A phenylalanine in one of the target's helices is the most distinctive residue of the site considered here, where it lies among isoleucines, a cysteine and a tyrosine, with loops nearby. The target is a response regulator from Rheinheimera, possibly a single domain of it, and the binder is a helical miniprotein of 71 residues. All structures and outcomes below are computed predictions, untested by experiment.

Target sequence: MTVRVLILDDSKICRIFLANYLQDLLPKAQIIQAESGDDAVAQAAKNDIQLAILDYNVPDLTGLLVANKIRQSQPGCELALLTANLMRSVEEQAEESGVRYYRKPITADVTRQILQDSHFI

Starting binder: RTMMERVIAGFPPKEAALLKELVPLIVRGQIDEAEEVVRKSGSQVGAEFFERFMASDEYRQMAADYRNANQ

Co-folded model of the target and the binder:
């Protein structure tokens, strides 16, 4: 079974770092990159996604709104919020929504934790 | 290939060349010179890369690994 991971971040640098960490930790994963919330939702509608890693601050939507939309179309998709946004309210909203919250910077350690918590490694 | 080489390879040639110029300056602690390179380039990619380099020891280590491999 191929694991498809959707990553949403409007920063190309963030997407490239995260994609490289994911490939190191899960070499057979197929990585789908999105730079806006609408693009992420569209990709999730077209592809079977097992894990979505979402930044909170994107130009058109919040990452939590995207997570909720993806859950509606793919209820088995693991959801992780990975963001530099340190507001307690964002962390609390993620927790209330059942979306795991992780903090940037994007590192091997945080990427490994997301994959472990999602049971892919 | 080092992780930094893989990251740089994800960019178009002009931006990749800028990052290759920037990494040795950052590793040597020549931060003012690195900022000047970013400023003169006008590159959003360069500015964001510099900012992220300052955010993490892991990114600094990746830059150091790249420099050593390319001496």
């Amino acid at each position: 079974m191929t694991v498809r991971v959707l990553i949403l971040d409007d920063s190309k640098i963030c997407r490239i770092f995260l994609a490289n960490y994911l490939q190191d930790l899960l070499p057979k994963a197929q990585i789908i990159q999105a730079e806006s919330g609408d693009d992420a939702v569209a990709q999730a509608a077209k592809n079977d996604i097992q894990l979505a890693i979402l930044d909170y601050n994107v130009p058109d939507l919040t990452g939590l709104l995207v997570a909720n939309k993806i859950r509606q179309s793919q209820p088995g998709c693991e959801l992780a919020l990975l963001t530099a946004n340190l507001m307690r309210s964002v962390e609390e909203q993620a927790e209330e929504s059942g979306v795991r919250y992780y903090r940037k910077p994007i590192t091997a350690d945080v990427t490994r934790q997301i994959l472990q918590d999602s049971h892919f490694i | 290939r080092t992780m930094m080489e893989r990251v740089i390879a994800g960019f178009p040639p002009k931006e990749a060349a800028l990052l290759k110029e920037l990494v040795p300056l950052i590793v040597r602690g020549q931060i003012d010179e690195a900022e000047e390179v970013v400023r003169k380039s006008g590159s959003q990619v360069g500015a964001e890369f510099f900012e992220r380099f300052m955010a993490s020891d892991e990114y600094r280590q990746m830059a150091a690994d790249y420099r050593n491999a390319n001496q």

The starting design cannot be placed on the target with confidence. Each step mutates the best design so far and is compared with it. Mutated positions always belong to the binder.

Step 1 changes M to H at position 3, in helix 1, and E to Y at position 48, in helix 4, and the result is inferior by the score. Neither design has a reliable pose, so contacts offer no explanation.

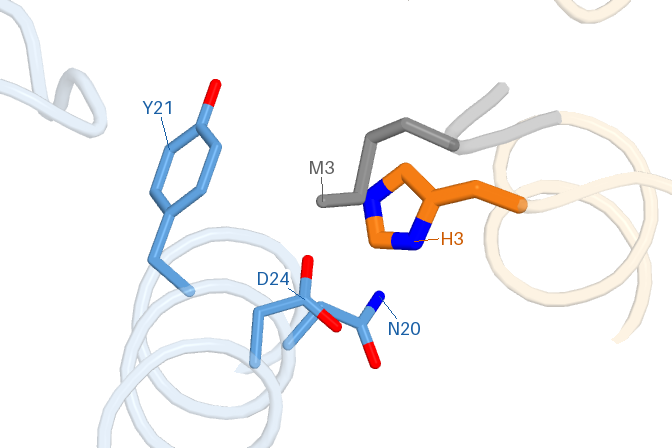
M to H at position 3 is shown near target N20, Y21 and D24, with the old side chain gray, the new one orange and target residues blue, as in all close-ups. Here and below, any dashes link polar atoms that lie close in one sampled model; the text goes by what most predictions agree on, which may be fewer bonds.

In step 2, E to A at position 48 and F to N at position 49 are together predicted to impair binding. Helix 4 gives up a charge and an aromatic ring, but with the placement still uncertain, neither loss can be singled out.

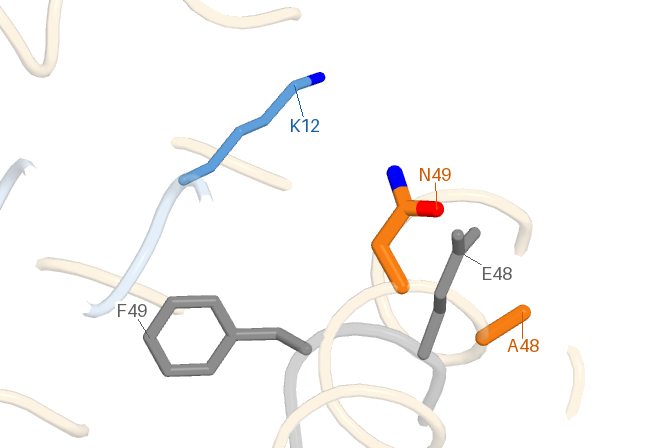
E to A at position 48 and F to N at position 49 are shown with target K12, the old binder laid onto the new pose.

With R to E at position 52 in step 3, the modelled interface improves. A definite pose emerges, in which this helix 4 glutamate lies against target I13, C14 and F17 and hydrogen bonds to the backbone of target I106. The shorter side chain probably fits where arginine does not, resting its methylene groups on nonpolar surface while its tip finds a polar partner. The mutation is carried forward.

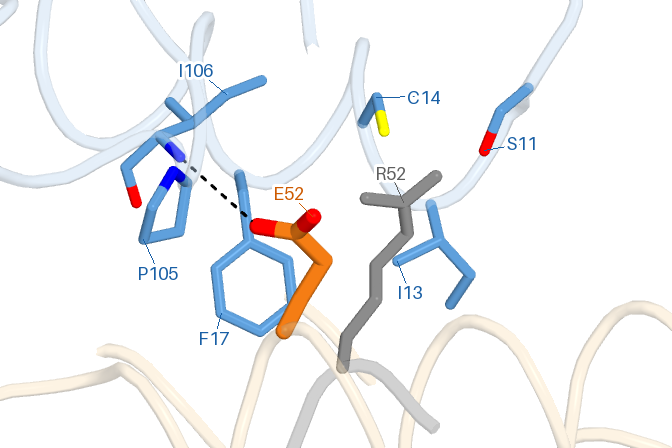
R to E at position 52 is shown with target S11, I13, C14, F17, P105 and I106.

Step 4 makes E to L at position 48, and predicted affinity falls sharply. The glutamate hydrogen bonds to target S11 and leans on target I13, whereas the leucine variant has no dependable pose. Leucine could supply nonpolar contact but cannot accept a hydrogen bond, which suggests that the polar link matters.

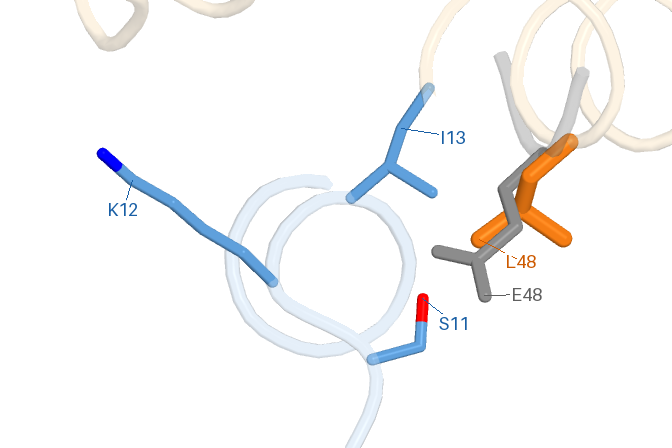
E to L at position 48 is shown with target S11, K12 and I13.

Step 5 combines F to D at position 11 with E to N at position 52, and the modelled interface deteriorates greatly. Binder F11, in the loop after helix 1, covers target K12, I13 and I16, while binder E52 makes the contacts gained in step 3. The pose becomes uncertain, plausibly because both replacements are short and polar, though their shares cannot be separated.

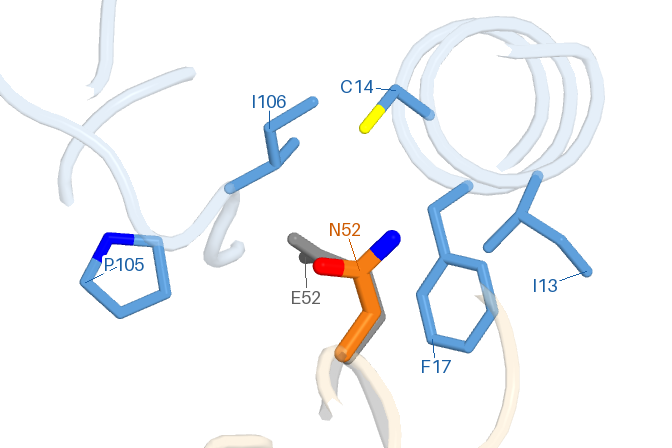
E to N at position 52 is shown with target I13, C14, F17, P105 and I106, the variant laid onto the earlier design's pose.

V to W at position 7 and F to K at position 11, in step 6, give a design far inferior by the score. Binder V7 sits in helix 1 against target I16 and F17, beside the patch covered by binder F11, and the variant loses its clear placement. Tryptophan may be too bulky, lysine may be unwelcome near target K12, or both.

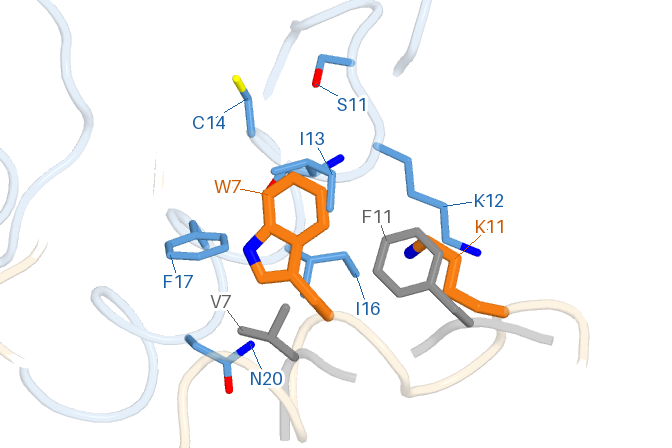
V to W at position 7 and F to K at position 11 are shown with target S11, K12, I13, C14, I16, F17 and N20, the variant laid onto the earlier design's pose.

In step 7, E to R at position 48 is predicted to impair binding severely. The glutamate's contacts with target S11 and I13 give way to an unresolved pose. Arginine is polar but positive, and it donates hydrogen bonds. Taken with step 4, this points to a need for an acceptor or a negative charge.

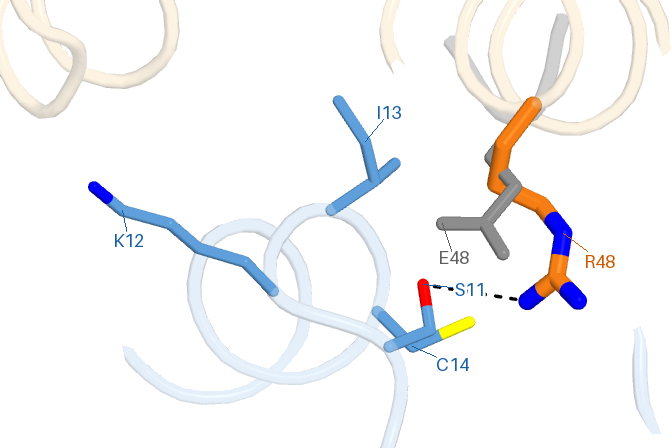
E to R at position 48 is shown with target S11, K12, I13 and C14.

Predicted affinity falls in step 8, with S to I at position 56. The serine, in a binder loop, only grazes target F17 and Y21, and the isoleucine variant cannot be positioned reliably. Such light contacts explain little, although a branched side chain might crowd the loop.

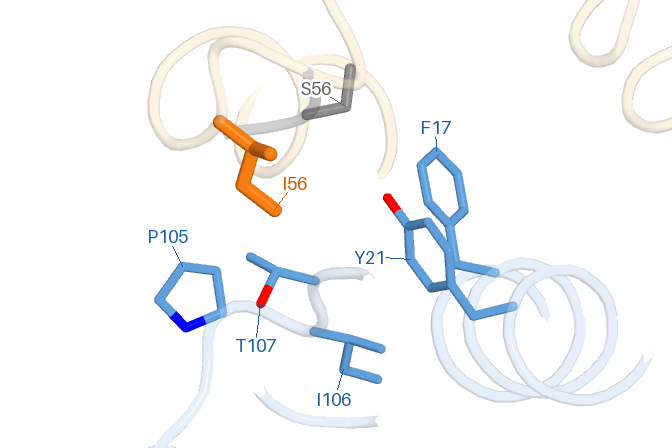
S to I at position 56 is shown with target F17, Y21, P105, I106 and T107, the variant laid onto the earlier design's pose.

Step 9 pairs G to A at position 10 with L to T at position 19, and the modelled interface deteriorates. Binder G10, in helix 1, hydrogen bonds through its backbone to target K12, while binder L19, in helix 2, has no lasting target contact. The variant's pose is uncertain. Threonine may weaken the binder's own packing, but neither mutation is tested alone.

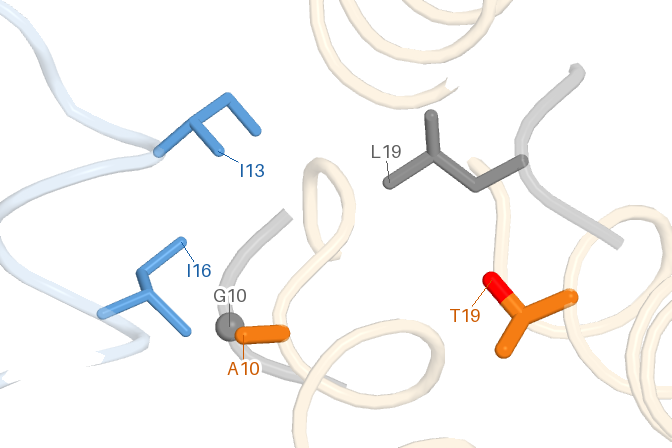
G to A at position 10 and L to T at position 19 are shown with target I13 and I16.

Step 10 introduces G to E at position 10, which is predicted to improve binding. The backbone hydrogen bond to target K12 persists, and the new side chain adds packing against target I16. That extra surface is a likely source of the gain, and glutamate also favors a helix more than glycine does. The mutation is kept.

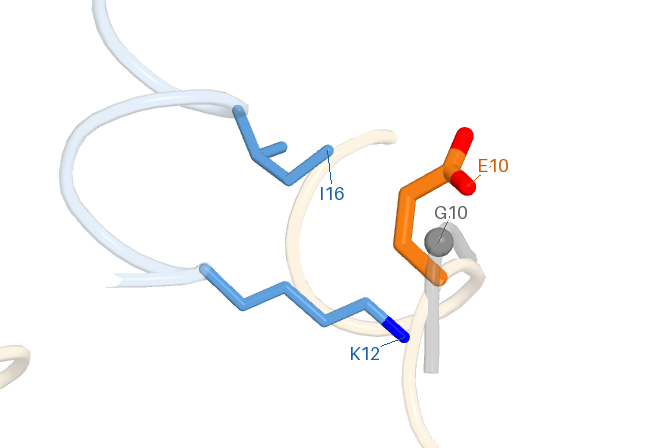
G to E at position 10 is shown with target K12 and I16.

After F to W at position 49 in step 11, predicted affinity falls steeply. The phenylalanine in helix 4 rests on target I13 and F17, whereas tryptophan leaves the pose in doubt. Both are aromatic, so the larger ring system probably exceeds the available space.

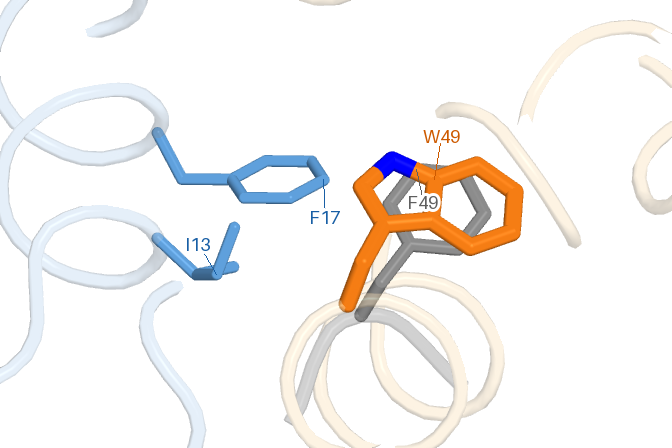
F to W at position 49 is shown with target I13 and F17.

Step 12, with V to L at position 7 and L to M at position 19, is inferior by the score. Leucine meets target I16 and F17 just as valine does, and position 19 brushes target I13 before and after. These unchanged contacts do not account for the decline.

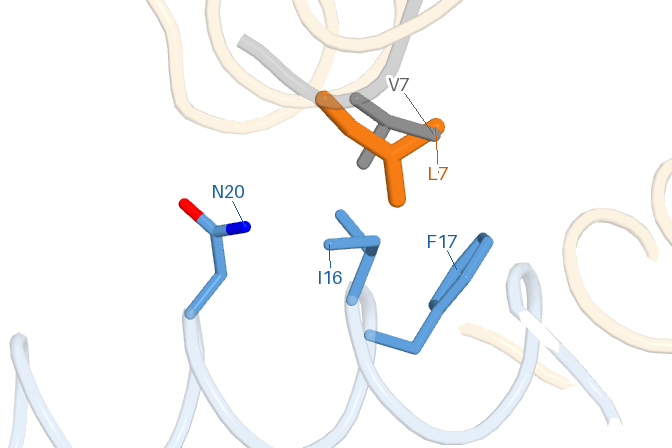
V to L at position 7 is shown with target I16, F17 and N20.

In step 13, F to R at position 11 makes the modelled interface deteriorate markedly. The ring's packing on target K12 and I13 is lost along with any trustworthy pose. Every charged replacement tried here fares poorly, whatever its sign, and this isolated mutation suggests that the position needs a nonpolar face.

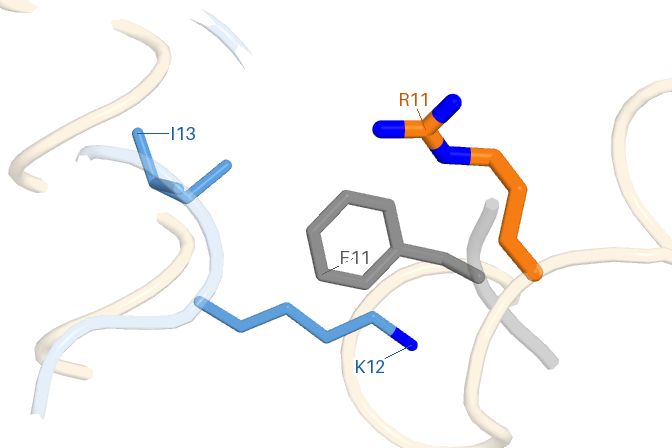
F to R at position 11 is shown with target K12 and I13, the variant laid onto the earlier design's pose.

Step 14 brings F to M at position 50 and E to L at position 52, and predicted affinity rises substantially. Position 50, in helix 4, makes no persistent target contact in either form. At position 52, glutamate touches target I13, F17 and P105 and hydrogen bonds to the I106 backbone, whereas leucine gives up that bond and nestles against I13, C14, F17 and I106. Filling this nonpolar patch without burying a charge is a plausible explanation, but methionine may contribute through the binder's fold. Both mutations are carried forward.

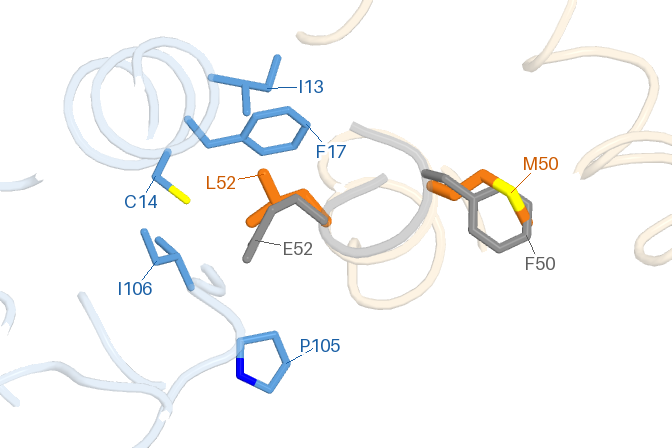
F to M at position 50 and E to L at position 52 are shown with target I13, C14, F17, P105 and I106.

L to A at position 19 and L to Y at position 52, in step 15, are predicted to impair binding greatly. Alanine loses the faint contact with target I13, and tyrosine trades I13 for target P105 while retaining C14, F17 and I106. Elsewhere, binder V7 and E10 reach target N20 and binder V45 meets target I13, but binder E10 and F11 both let go of target K12. The binder appears to shift, perhaps pushed by the larger ring or loosened by the smaller residue in helix 2.

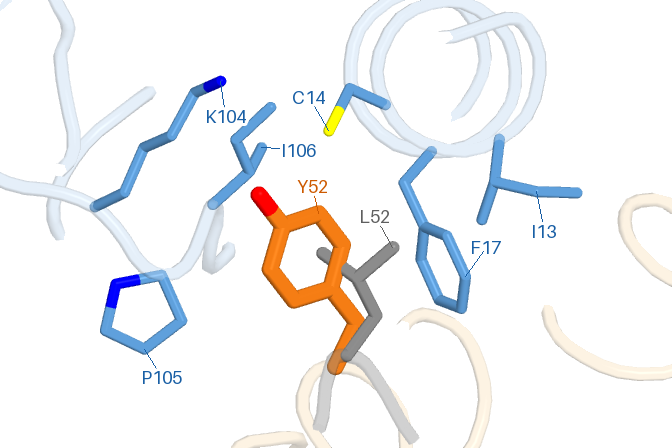
L to Y at position 52 is shown with target I13, C14, F17, K104, P105 and I106.

Step 16 changes V to K at position 7, and the design is far inferior by the score. Lysine keeps target I16 and F17 and extends to N20, but binder M3 loses its packing on target F17, N20 and Y21. The long, charged side chain seems to displace the start of helix 1.

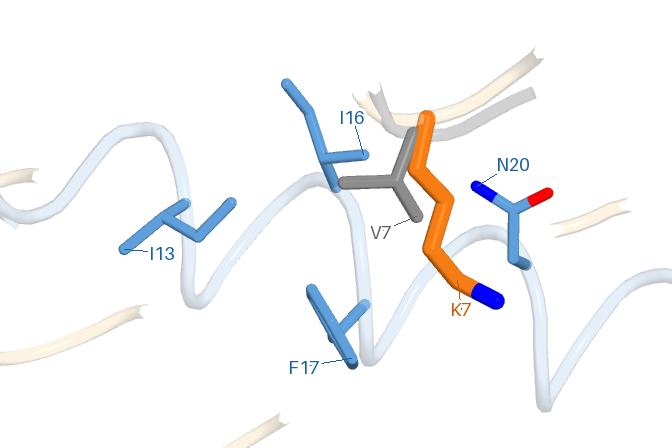
V to K at position 7 is shown with target I13, I16, F17 and N20.

The best design overall is that of step 14, which is far superior to the start by the score and has a confidently predicted interface. It carries G to E at position 10, F to M at position 50 and R to L at position 52.

Final binder: RTMMERVIAEFPPKEAALLKELVPLIVRGQIDEAEEVVRKSGSQVGAEFMELFMASDEYRQMAADYRNANQ

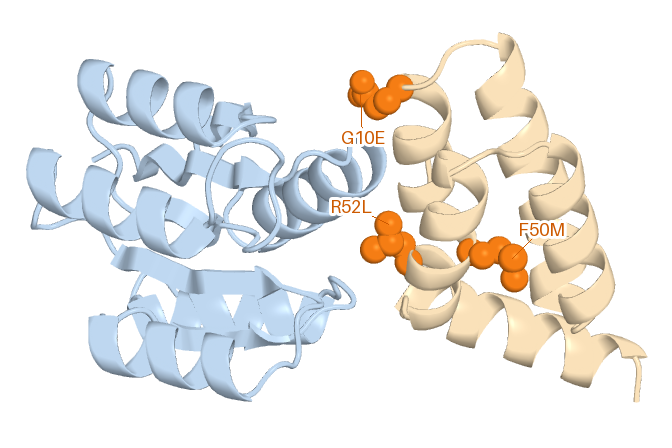
The whole final complex is shown with the target pale blue, the binder pale orange and side chains that differ from the start as orange spheres.

For this target, the predictions favor close nonpolar packing around its I13, I16 and F17. Binder M3, M4, V7, F49 and L52 all meet target F17, with L52 also reaching I13, C14 and I106, while binder F11 covers target K12 and I13 and binder A55 rests on target P105. The preferred side chains are a compact valine at position 7, phenylalanines at 11 and 49, and leucine at 52, the last supported only in combination with methionine at 50.

Polar contacts border this patch. Binder E48 hydrogen bonds to target S11, and binder E10 joins a backbone bond to target K12 with packing on I16. Binder R6, never varied, hydrogen bonds to target N20 and forms a salt bridge with D24. The predictions argue against positive charge at positions 7 and 11, leucine or arginine at 48, tryptophan at 49 and isoleucine at 56. Less certainly, since the evidence comes from paired mutations, they also disfavor bulkier residues at 7, tyrosine at 52 and replacement of the leucine at 19.